A tyrosine on a helix of the target, a four helix bundle protein from Clostridium, sits at the heart of this site, with acidic side chains and a lysine nearby. The binder is a nanobody. Every structure and outcome described here is computed, not measured.

Target sequence: MEMHNNVRDFRQLKVWQMSISLMNEIYKVTSKFPIEEKYALTSQLLRASESISGNIAEGNSQLYVKKEINFLNTAIGSAAECRNWLIMAYNAGYITNTDFTYLDEQYESIIKMLFTMIKRIMNS

Starting nanobody: QVKLEESGGGLVQAGGSLRLSCAASERTVSTYDMAWFRQAPGAEREFVAVILWVGGRAYYADSVKGRFTISRDNAKVTVYLQMNNLKREDTAVYFCAVRRPGYILTDVEGYVYWGQGTQVTVSS

Predicted complex (target, then binder):
């Protein structure tokens, strides 16, 4: 059973820092959505955005390498879910093209960073 | 203590070009996202363009997309706005600013250390 050799601090991970910053941006964006979305699109997007950083933190704290990969993979899924809800918000007219394009590209970057992390872990 | 100074504004005929510069007093500014906003008489400041520190990706307001280009020179701690095919509607005071983390790109409240501005006037 493969284990990590050191205690690590997820707060030093750039992908985690980026996910926290994006989560704050999502809070501000969704505050402008119509109240009718409070328990629908707003709620779904907020939950997905929060799940990214939560899974990165939980994964990075794992002793066992195999468990870390599972959490990082779940974070990828949550980032993709954010991209889905952002498409819906854009199509509904709740966010501008500029803001949608920026946010979509940021979550794509998170996915690529997480994929690279998993590949590095699998190859070590 | 951080000071931003815009330059390069002036009077130009419609269809012409100008290049604005924004010099920062502190080298630490080179590690932040930087943006240009503009304010026409009687209007609120509006987003024009931003360049991200990480990766150098730029985003533009729809009204300037394809005509304006933002760039930066980190060695000189300077951000530029190349404005081509200028229109009367581009007449405004142009400001540069540093982006705070956690705010969406187009949100004026997400920006600090505003410069004093440089006037751009587009005549027929």
């Amino acid at each position: 059973m493969e284990m990590h050799n050191n205690v690590r601090d997820f707060r030093q991970l750039k992908v985690w820092q980026m996910s926290i910053s994006l989560m704050n941006e999502i809070y501000k964006v969704t505050s402008k959505f119509p109240i009718e979305e409070k328990y629908a699109l707003t709620s779904q997007l907020l939950r997905a955005s929060e799940s990214i950083s939560g899974n990165i933190a939980e994964g990075n704290s794992q002793l066992y390498v195999k468990k870390e990969i599972n959490f990082l993979n779940t974070a990828i899924g949550s980032a993709a879910e954010c991209r889905n809800w952002l498409i819906m918000a854009y199509n509904a007219g709740y966010i501008t093209n500029t803001d949608f394009t920026y946010l979509d590209e940021q979550y794509e970057s998170i996915i690529k960073m997480l994929f690279t992390m998993i590949k590095r872990i699998m190859n070590s | 203590q951080v000071k931003l100074e815009e330059s390069g504004g002036g009077l130009v005929q419609a269809g012409g070009s100008l290049r604005l510069s924004c010099a920062a007093s502190e080298r630490t500014v080179s590690t932040y996202d930087m943006a240009w906003f503009r304010q026409a008489p009687g209007a609120e400041r509006e987003f024009v363009a931003v360049i991200l520190w990480v990766g150098g990706r730029a985003y533009y307001a729809d009204s300037v997309k394809g005509r304006f280009t933002i760039s930066r020179d980190n060695a000189k701690v300077t951000v530029y706005l190349q404005m081509n095919n200028l229109k009367r509607e581009d007449t405004a005071v142009y400001f540069c600013a540093v982006r705070r983390p956690g705010y969406i790109l187009t949100d004026v409240e997400g920006y600090v250390y505003w410069g004093q501005g440089t006037q751009v006037t587009v005549s027929s």

Numbering runs sequentially along each chain, not by an antibody scheme. In the starting model, the nanobody's Leu52 and Tyr59 in CDR2 and Arg99, Ile104 and Leu105 in CDR3 surround that tyrosine, the target's Tyr102. The nanobody's framework residues Tyr60 and Lys65 hydrogen bond to target Thr98 and Asn97, respectively. All replacements are in the nanobody, and each mutant is built on and compared with the working design, the best so far.

The first mutant changes arginine 57 to serine, tyrosine 103 to leucine and leucine 105 to isoleucine. The old residues form a salt bridge with target Glu105, lie against target Lys28 and rest on target Tyr102, respectively. The combination appears beneficial to predicted binding and becomes the working design. Ser57 has no lasting contact, while the other two keep their partners. The salt bridge is evidently dispensable, but the contacts do not explain the gain.

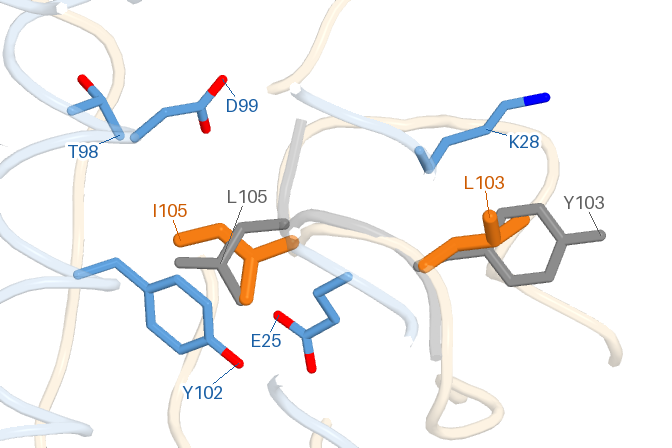
Tyrosine 103 to leucine and leucine 105 to isoleucine near target Lys28 and Tyr102, with old side chains gray, new ones orange and target residues blue. In every panel, a dashed line is a polar contact in that particular model; the text goes by what most predictions agree on, which may be fewer bonds.

Next come arginine 99 to phenylalanine and glycine 102 to alanine. The arginine pairs with target Glu25 and hydrogen bonds to target Tyr102; the glycine grazes target Ser21, Asn24 and Glu25. Checked in silico, this looks like a major downgrade. No reliable complex emerges. Phenylalanine can make neither polar interaction, and alanine may crowd the helix.

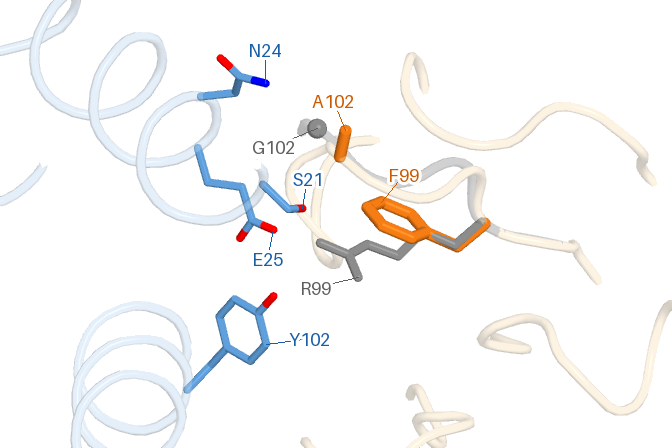
Arginine 99 to phenylalanine and glycine 102 to alanine, overlaid on the earlier pose near target Glu25 and Tyr102.

Another mutant pairs tyrosine 59 to glutamate with arginine 99 to valine, the Glu25 partner again. The tyrosine lies across target Thr101, Tyr102 and Glu105, hydrogen bonding to the last. Given these replacements, the model expects greatly diminished binding. The pose is uncertain, plausibly because an acid now faces target Glu105 while target Glu25 loses its positive partner.

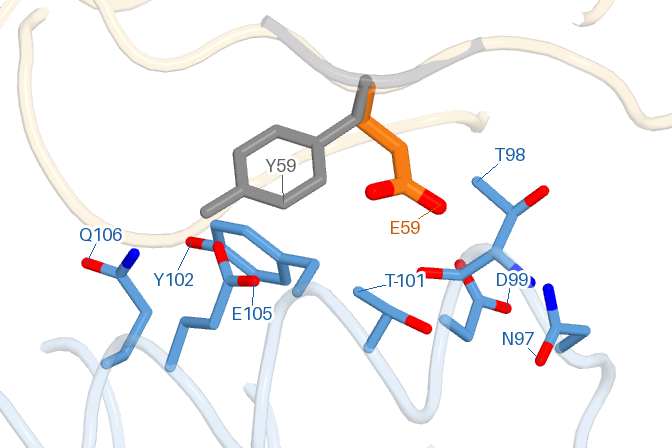
Tyrosine 59 to glutamate, overlaid on the earlier pose beside target Thr101, Tyr102 and Glu105.

Leucine 52 to isoleucine and tyrosine 59 to phenylalanine alter two residues resting on target Tyr102. Versus the working design, this mutant is predicted to bind worse. Both keep their packing, but phenylalanine lacks the hydroxyl that bonds to target Glu105. The nanobody's Ser57 picks up a hydrogen bond to that glutamate, apparently without making up the difference.

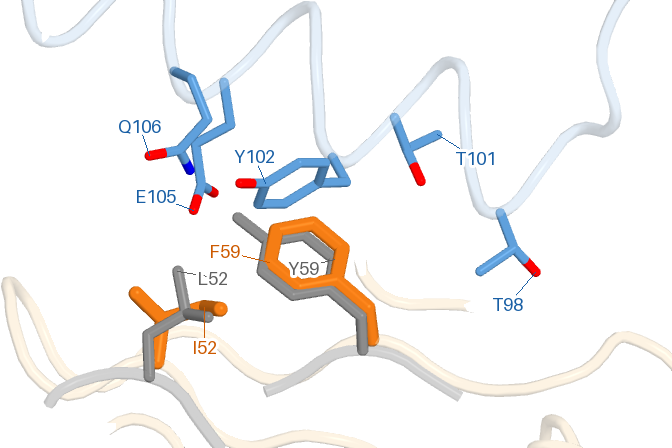
Leucine 52 to isoleucine and tyrosine 59 to phenylalanine beside target Thr101, Tyr102 and Glu105.

Isoleucine 105 to leucine, against target Tyr102, comes with aspartate 107 to tyrosine, where the aspartate just brushes target Lys28. The prediction is a large affinity loss. The nanobody cannot be placed with confidence. Since leucine served at 105 in the starting design, suspicion falls on the tyrosine, which puts a bulky ring in place of a small acid near target lysines.

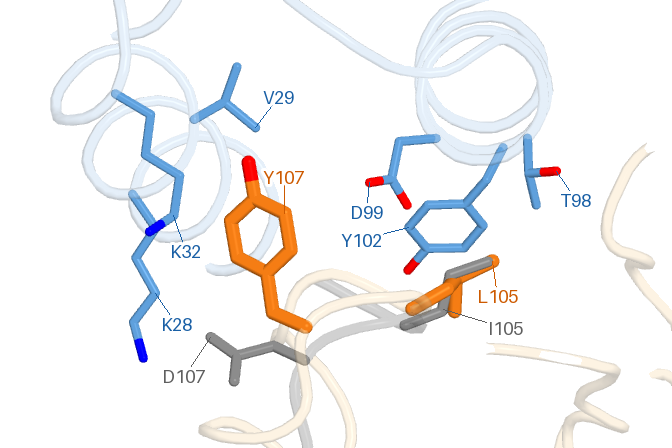
Isoleucine 105 to leucine and aspartate 107 to tyrosine near target Lys28, Lys32 and Tyr102.

Leucine 52 to isoleucine returns with leucine 103 to aspartate; the leucines touch target Tyr102 and Lys28, respectively. The pair appears inconsequential for predicted binding, and the working design stands. Ile52 keeps its contact, and the nanobody's Asp103 and Asp107 form salt bridges with target Lys28 and Lys32. Its Thr106 gains packing on target Thr98, but its Ile104 shifts toward Lys28 and away from target Asp99, Tyr102 and Leu103. New charge pairs may simply offset lost packing.

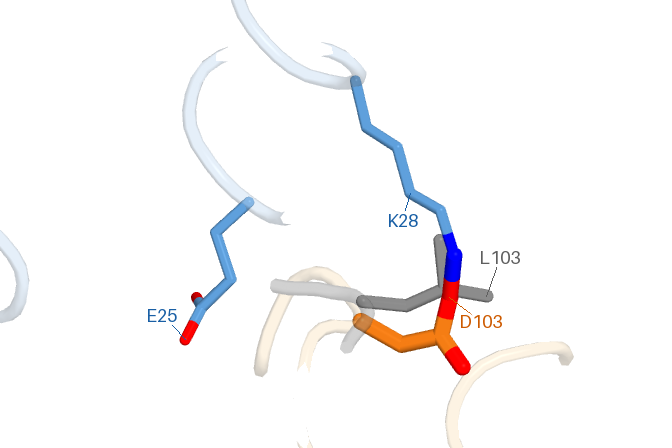
Leucine 103 to aspartate near target Glu25 and Lys28.

Glycine 102 to serine, close to target Ser21, Asn24 and Glu25, is combined with threonine 106 to histidine, where the threonine hydrogen bonds to target Asp99. In silico, this looks like a steep downgrade. No dependable pose results. Serine may overfill the glycine's space, and histidine may be too large to reproduce threonine's short-range bond.

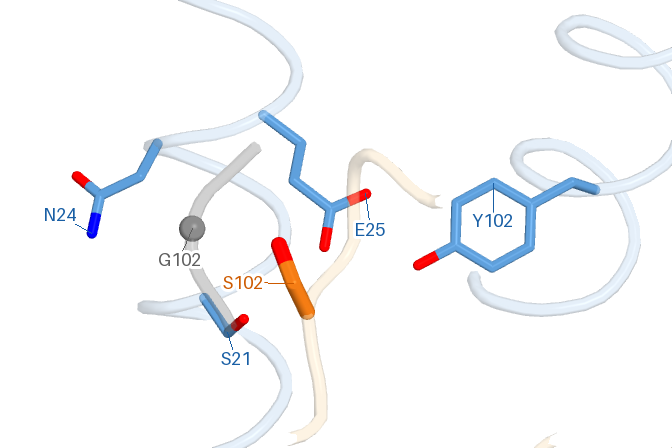
Glycine 102 to serine, overlaid on the earlier pose near target Ser21, Asn24 and Glu25.

The next replacements are proline 101 to glutamine and threonine 106 to lysine. The proline skims target Ser21, and the threonine bonds to target Asp99. With these, the model expects much weaker binding. It settles on no clear arrangement. Lysine complements aspartate in charge but may overshoot it, and losing proline may loosen CDR3.

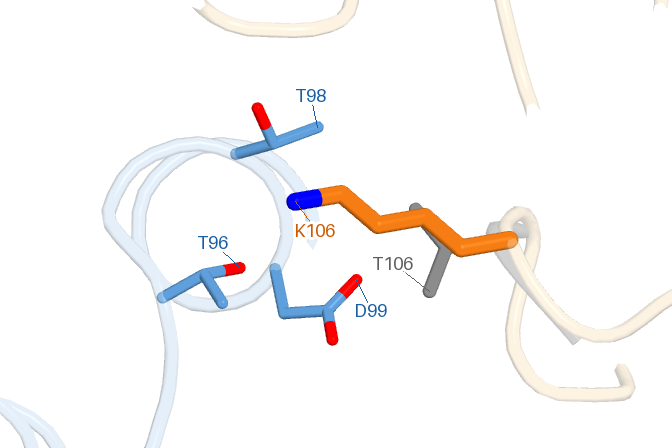
Threonine 106 to lysine, overlaid on the earlier pose near target Thr98 and Asp99.

Isoleucine 104 to phenylalanine accompanies isoleucine 105 to valine. The first nestles among target Val29, Asp99, Tyr102 and Leu103, and the second lies on Tyr102. Against the working design, predicted binding is far worse. Yet those contacts persist, Phe104 also reaches target Glu25, and the nanobody's Asp107 pairs with target Lys32. The contacts do not account for the loss, though the ring may fit poorly or valine may cover too little.

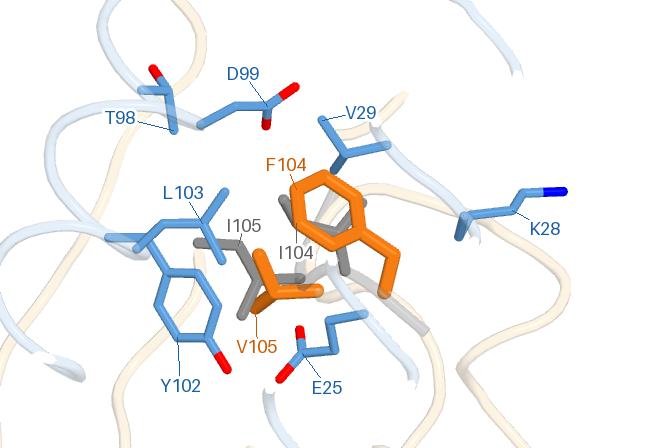
Isoleucine 104 to phenylalanine and isoleucine 105 to valine among target Val29, Asp99, Tyr102 and Leu103.

Arginine 99 to lysine, arginine 100 to glutamate and isoleucine 105 to leucine come together. Arginine 99 bridges target Glu25 and Tyr102, arginine 100 has no stable partner, and the isoleucine touches Tyr102. Predicted affinity falls sharply. Neither Lys99 nor Glu100 holds the target, and the nanobody's Ile104 leaves Tyr102. Leu105 stays on that ring, and new contacts form with target Thr98 and Asp99. Positive charge alone seems insufficient at 99, perhaps because arginine's broad tip is needed to reach both partners.

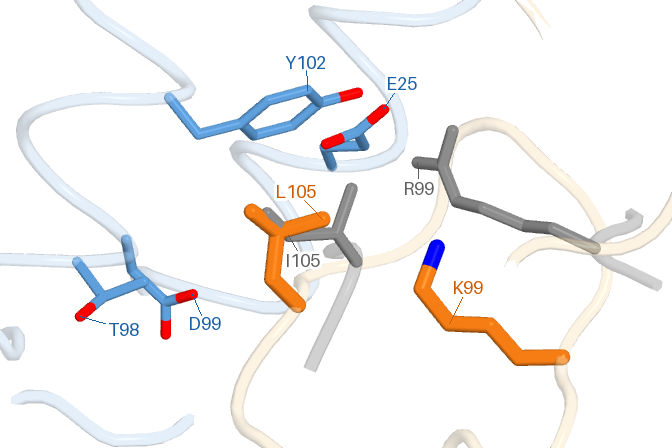
Arginine 99 to lysine and isoleucine 105 to leucine near target Glu25, Asp99 and Tyr102.

Tyrosine 59 to arginine and proline 101 to alanine replace the ring over target Thr101, Tyr102 and Glu105 and the light touch on target Ser21. They appear highly detrimental to predicted binding. The placement is unreliable. Arginine could in principle pair with Glu105, but probably cannot match the ring's packing, and alanine may relax the loop.

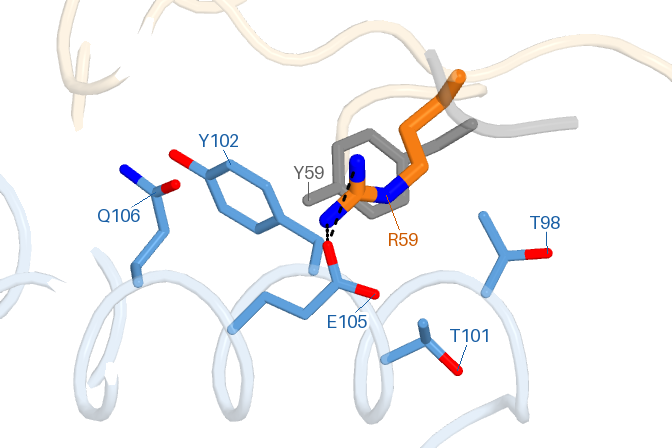
Tyrosine 59 to arginine beside target Thr101, Tyr102 and Glu105.

Arginine 99 to glycine and glycine 102 to arginine swap two residues near target Glu25, alongside isoleucine 105 to valine at target Tyr102. The computed result looks like a severe downgrade. No convincing complex forms, suggesting that an arginine elsewhere in the loop cannot stand in for the original.

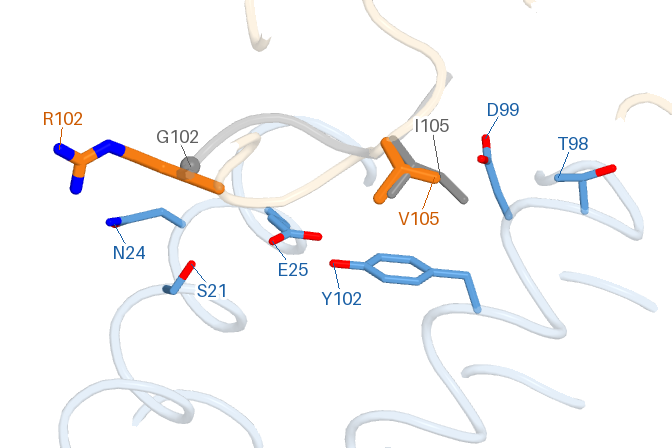
Glycine 102 to arginine and isoleucine 105 to valine, overlaid on the earlier pose near target Glu25 and Tyr102.

Tyrosine 59 to phenylalanine, at the bond to target Glu105, now joins proline 101 to arginine and glycine 102 to arginine, both originally skirting target Ser21. Here the model expects binding to be much diminished. The pose is doubtful. Phe59 allowed a defined complex earlier, so two long side chains in the loop's turn are the likelier disruption.

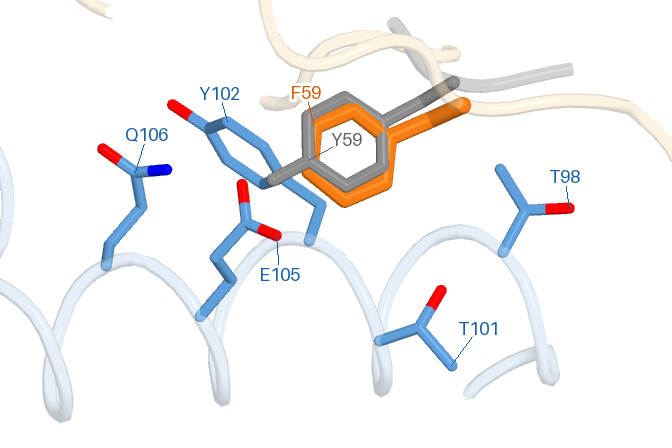
Tyrosine 59 to phenylalanine near target Thr101, Tyr102 and Glu105.

Tyrosine 59 to tryptophan, glycine 102 to alanine and leucine 103 to phenylalanine enlarge residues facing target Glu105, Asn24 and Lys28, respectively. Relative to the working design, the mutant is predicted to bind far worse. With no trustworthy pose, crowding is a plausible cause, but it cannot be assigned to one position.

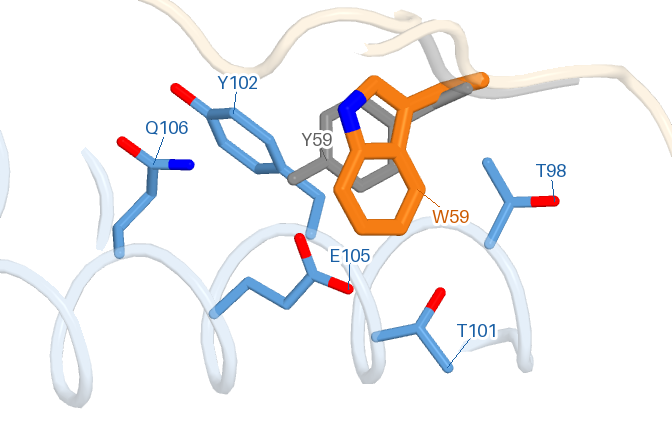
Tyrosine 59 to tryptophan beside target Thr101, Tyr102 and Glu105.

Isoleucine 104 to lysine, in the patch around target Val29 and Leu103, is paired with aspartate 107 to glutamate, at the fringe of target Lys28. A large affinity loss is predicted. The model finds no secure fit, probably because a charged side chain suits that greasy patch badly, though the longer acid may contribute.

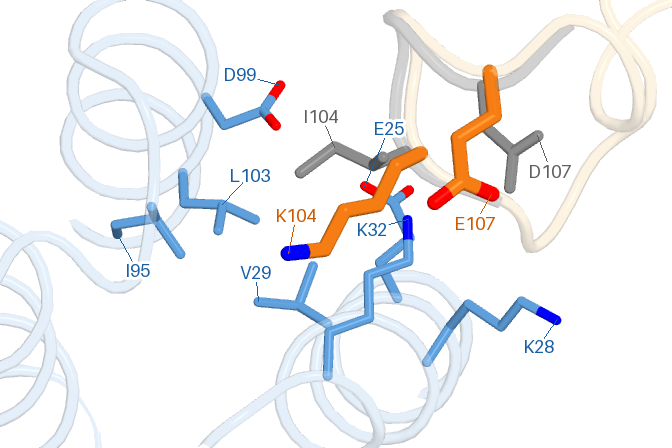
Isoleucine 104 to lysine and aspartate 107 to glutamate, overlaid on the earlier pose near target Lys28, Val29 and Leu103.

Tyrosine 32 to lysine changes a CDR1 residue with no persistent target contact, while leucine 103 to phenylalanine changes the one against target Lys28. The pair appears beneficial to predicted binding and is carried forward as the working design. The nanobody's Lys32 also makes no lasting contact, and Phe103 lies on Lys28. A flat ring may cover the lysine's hydrocarbon stem well, although an indirect effect from position 32 is possible. The earlier loss involving Phe103 now points toward its companions, Trp59 and Ala102.

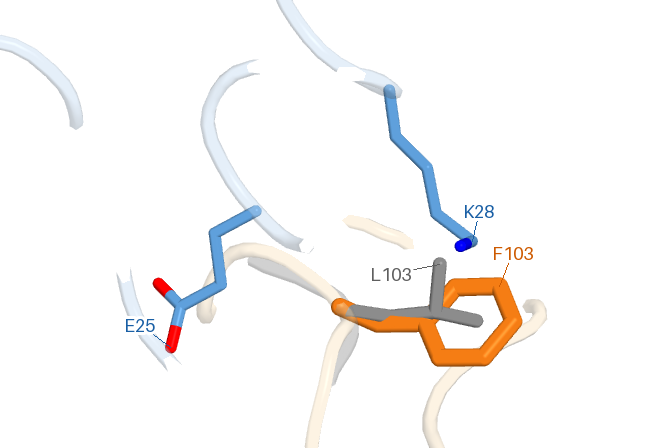
Leucine 103 to phenylalanine near target Glu25 and Lys28.

Phenylalanine 103 to methionine, isoleucine 104 to threonine and threonine 106 to histidine alter the contacts with target Lys28, the Val29 patch and Asp99, respectively. Checked computationally, this looks like a heavy downgrade. No firm pose is found. A smaller, more polar residue at 104 probably weakens packing, and histidine may again fit poorly.

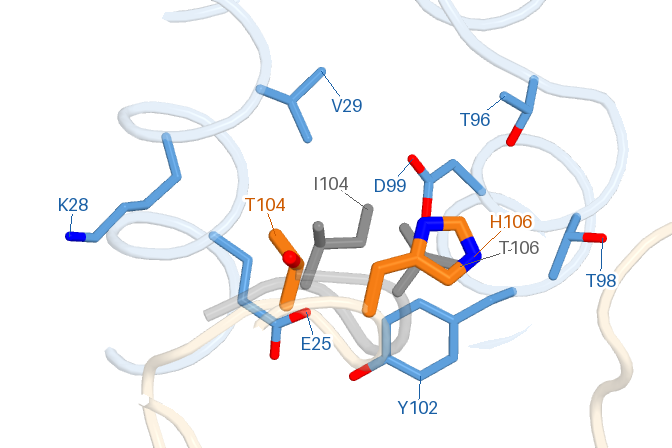
Isoleucine 104 to threonine and threonine 106 to histidine near target Val29, Asp99 and Tyr102.

Arginine 99 to phenylalanine is tried with glycine 102 to tyrosine. The arginine still holds target Glu25 and Tyr102, and the glycine now also grazes target Lys28. Given both, the model expects far weaker binding. The complex is ill defined, consistent with lost polar bonds and a ring forced into a narrow gap.

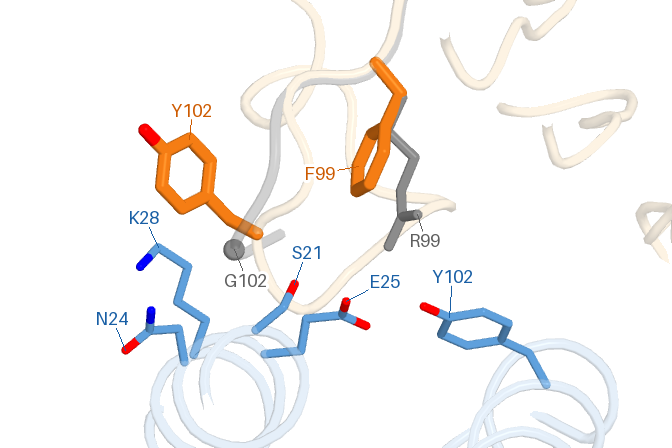
Arginine 99 to phenylalanine and glycine 102 to tyrosine, overlaid on the earlier pose near target Asn24, Glu25 and Tyr102.

The best design overall carries tyrosine 32 to lysine, arginine 57 to serine, tyrosine 103 to phenylalanine and leucine 105 to isoleucine. It is predicted to bind far better than the start, with a confidently modelled interface.

Final nanobody: QVKLEESGGGLVQAGGSLRLSCAASERTVSTKDMAWFRQAPGAEREFVAVILWVGGSAYYADSVKGRFTISRDNAKVTVYLQMNNLKREDTAVYFCAVRRPGFIITDVEGYVYWGQGTQVTVSS

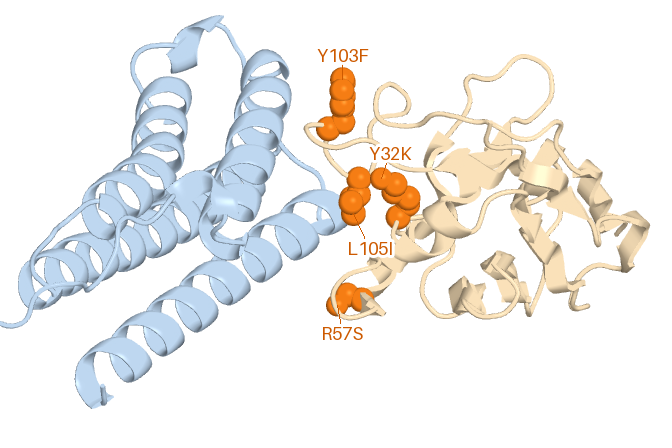
The final complex, with the target pale blue, the nanobody pale orange and side chains that differ from the start as orange spheres.

The predictions favor a binder that encloses target Tyr102. On the nanobody, that means aliphatic side chains at 52 and 105, a tyrosine at 59 whose hydroxyl reaches target Glu105, and an arginine at 99 linking Tyr102 to target Glu25. They favor isoleucine at 104 for the patch around target Val29 and Leu103, and a small hydrogen bond donor, threonine, at 106 for target Asp99. The framework bonds from Tyr60 and Lys65 remain in the final model. Position 103 is more permissive, with phenylalanine against target Lys28 in the best design, and position 57 needs no salt bridge.

Because replacements came in groups, the warnings are inferences. The predictions argue against disturbing the nanobody's Pro101 and Gly102, putting bulk or polarity at 104, enlarging 106 or 107, and giving up close packing merely to add a charge pair.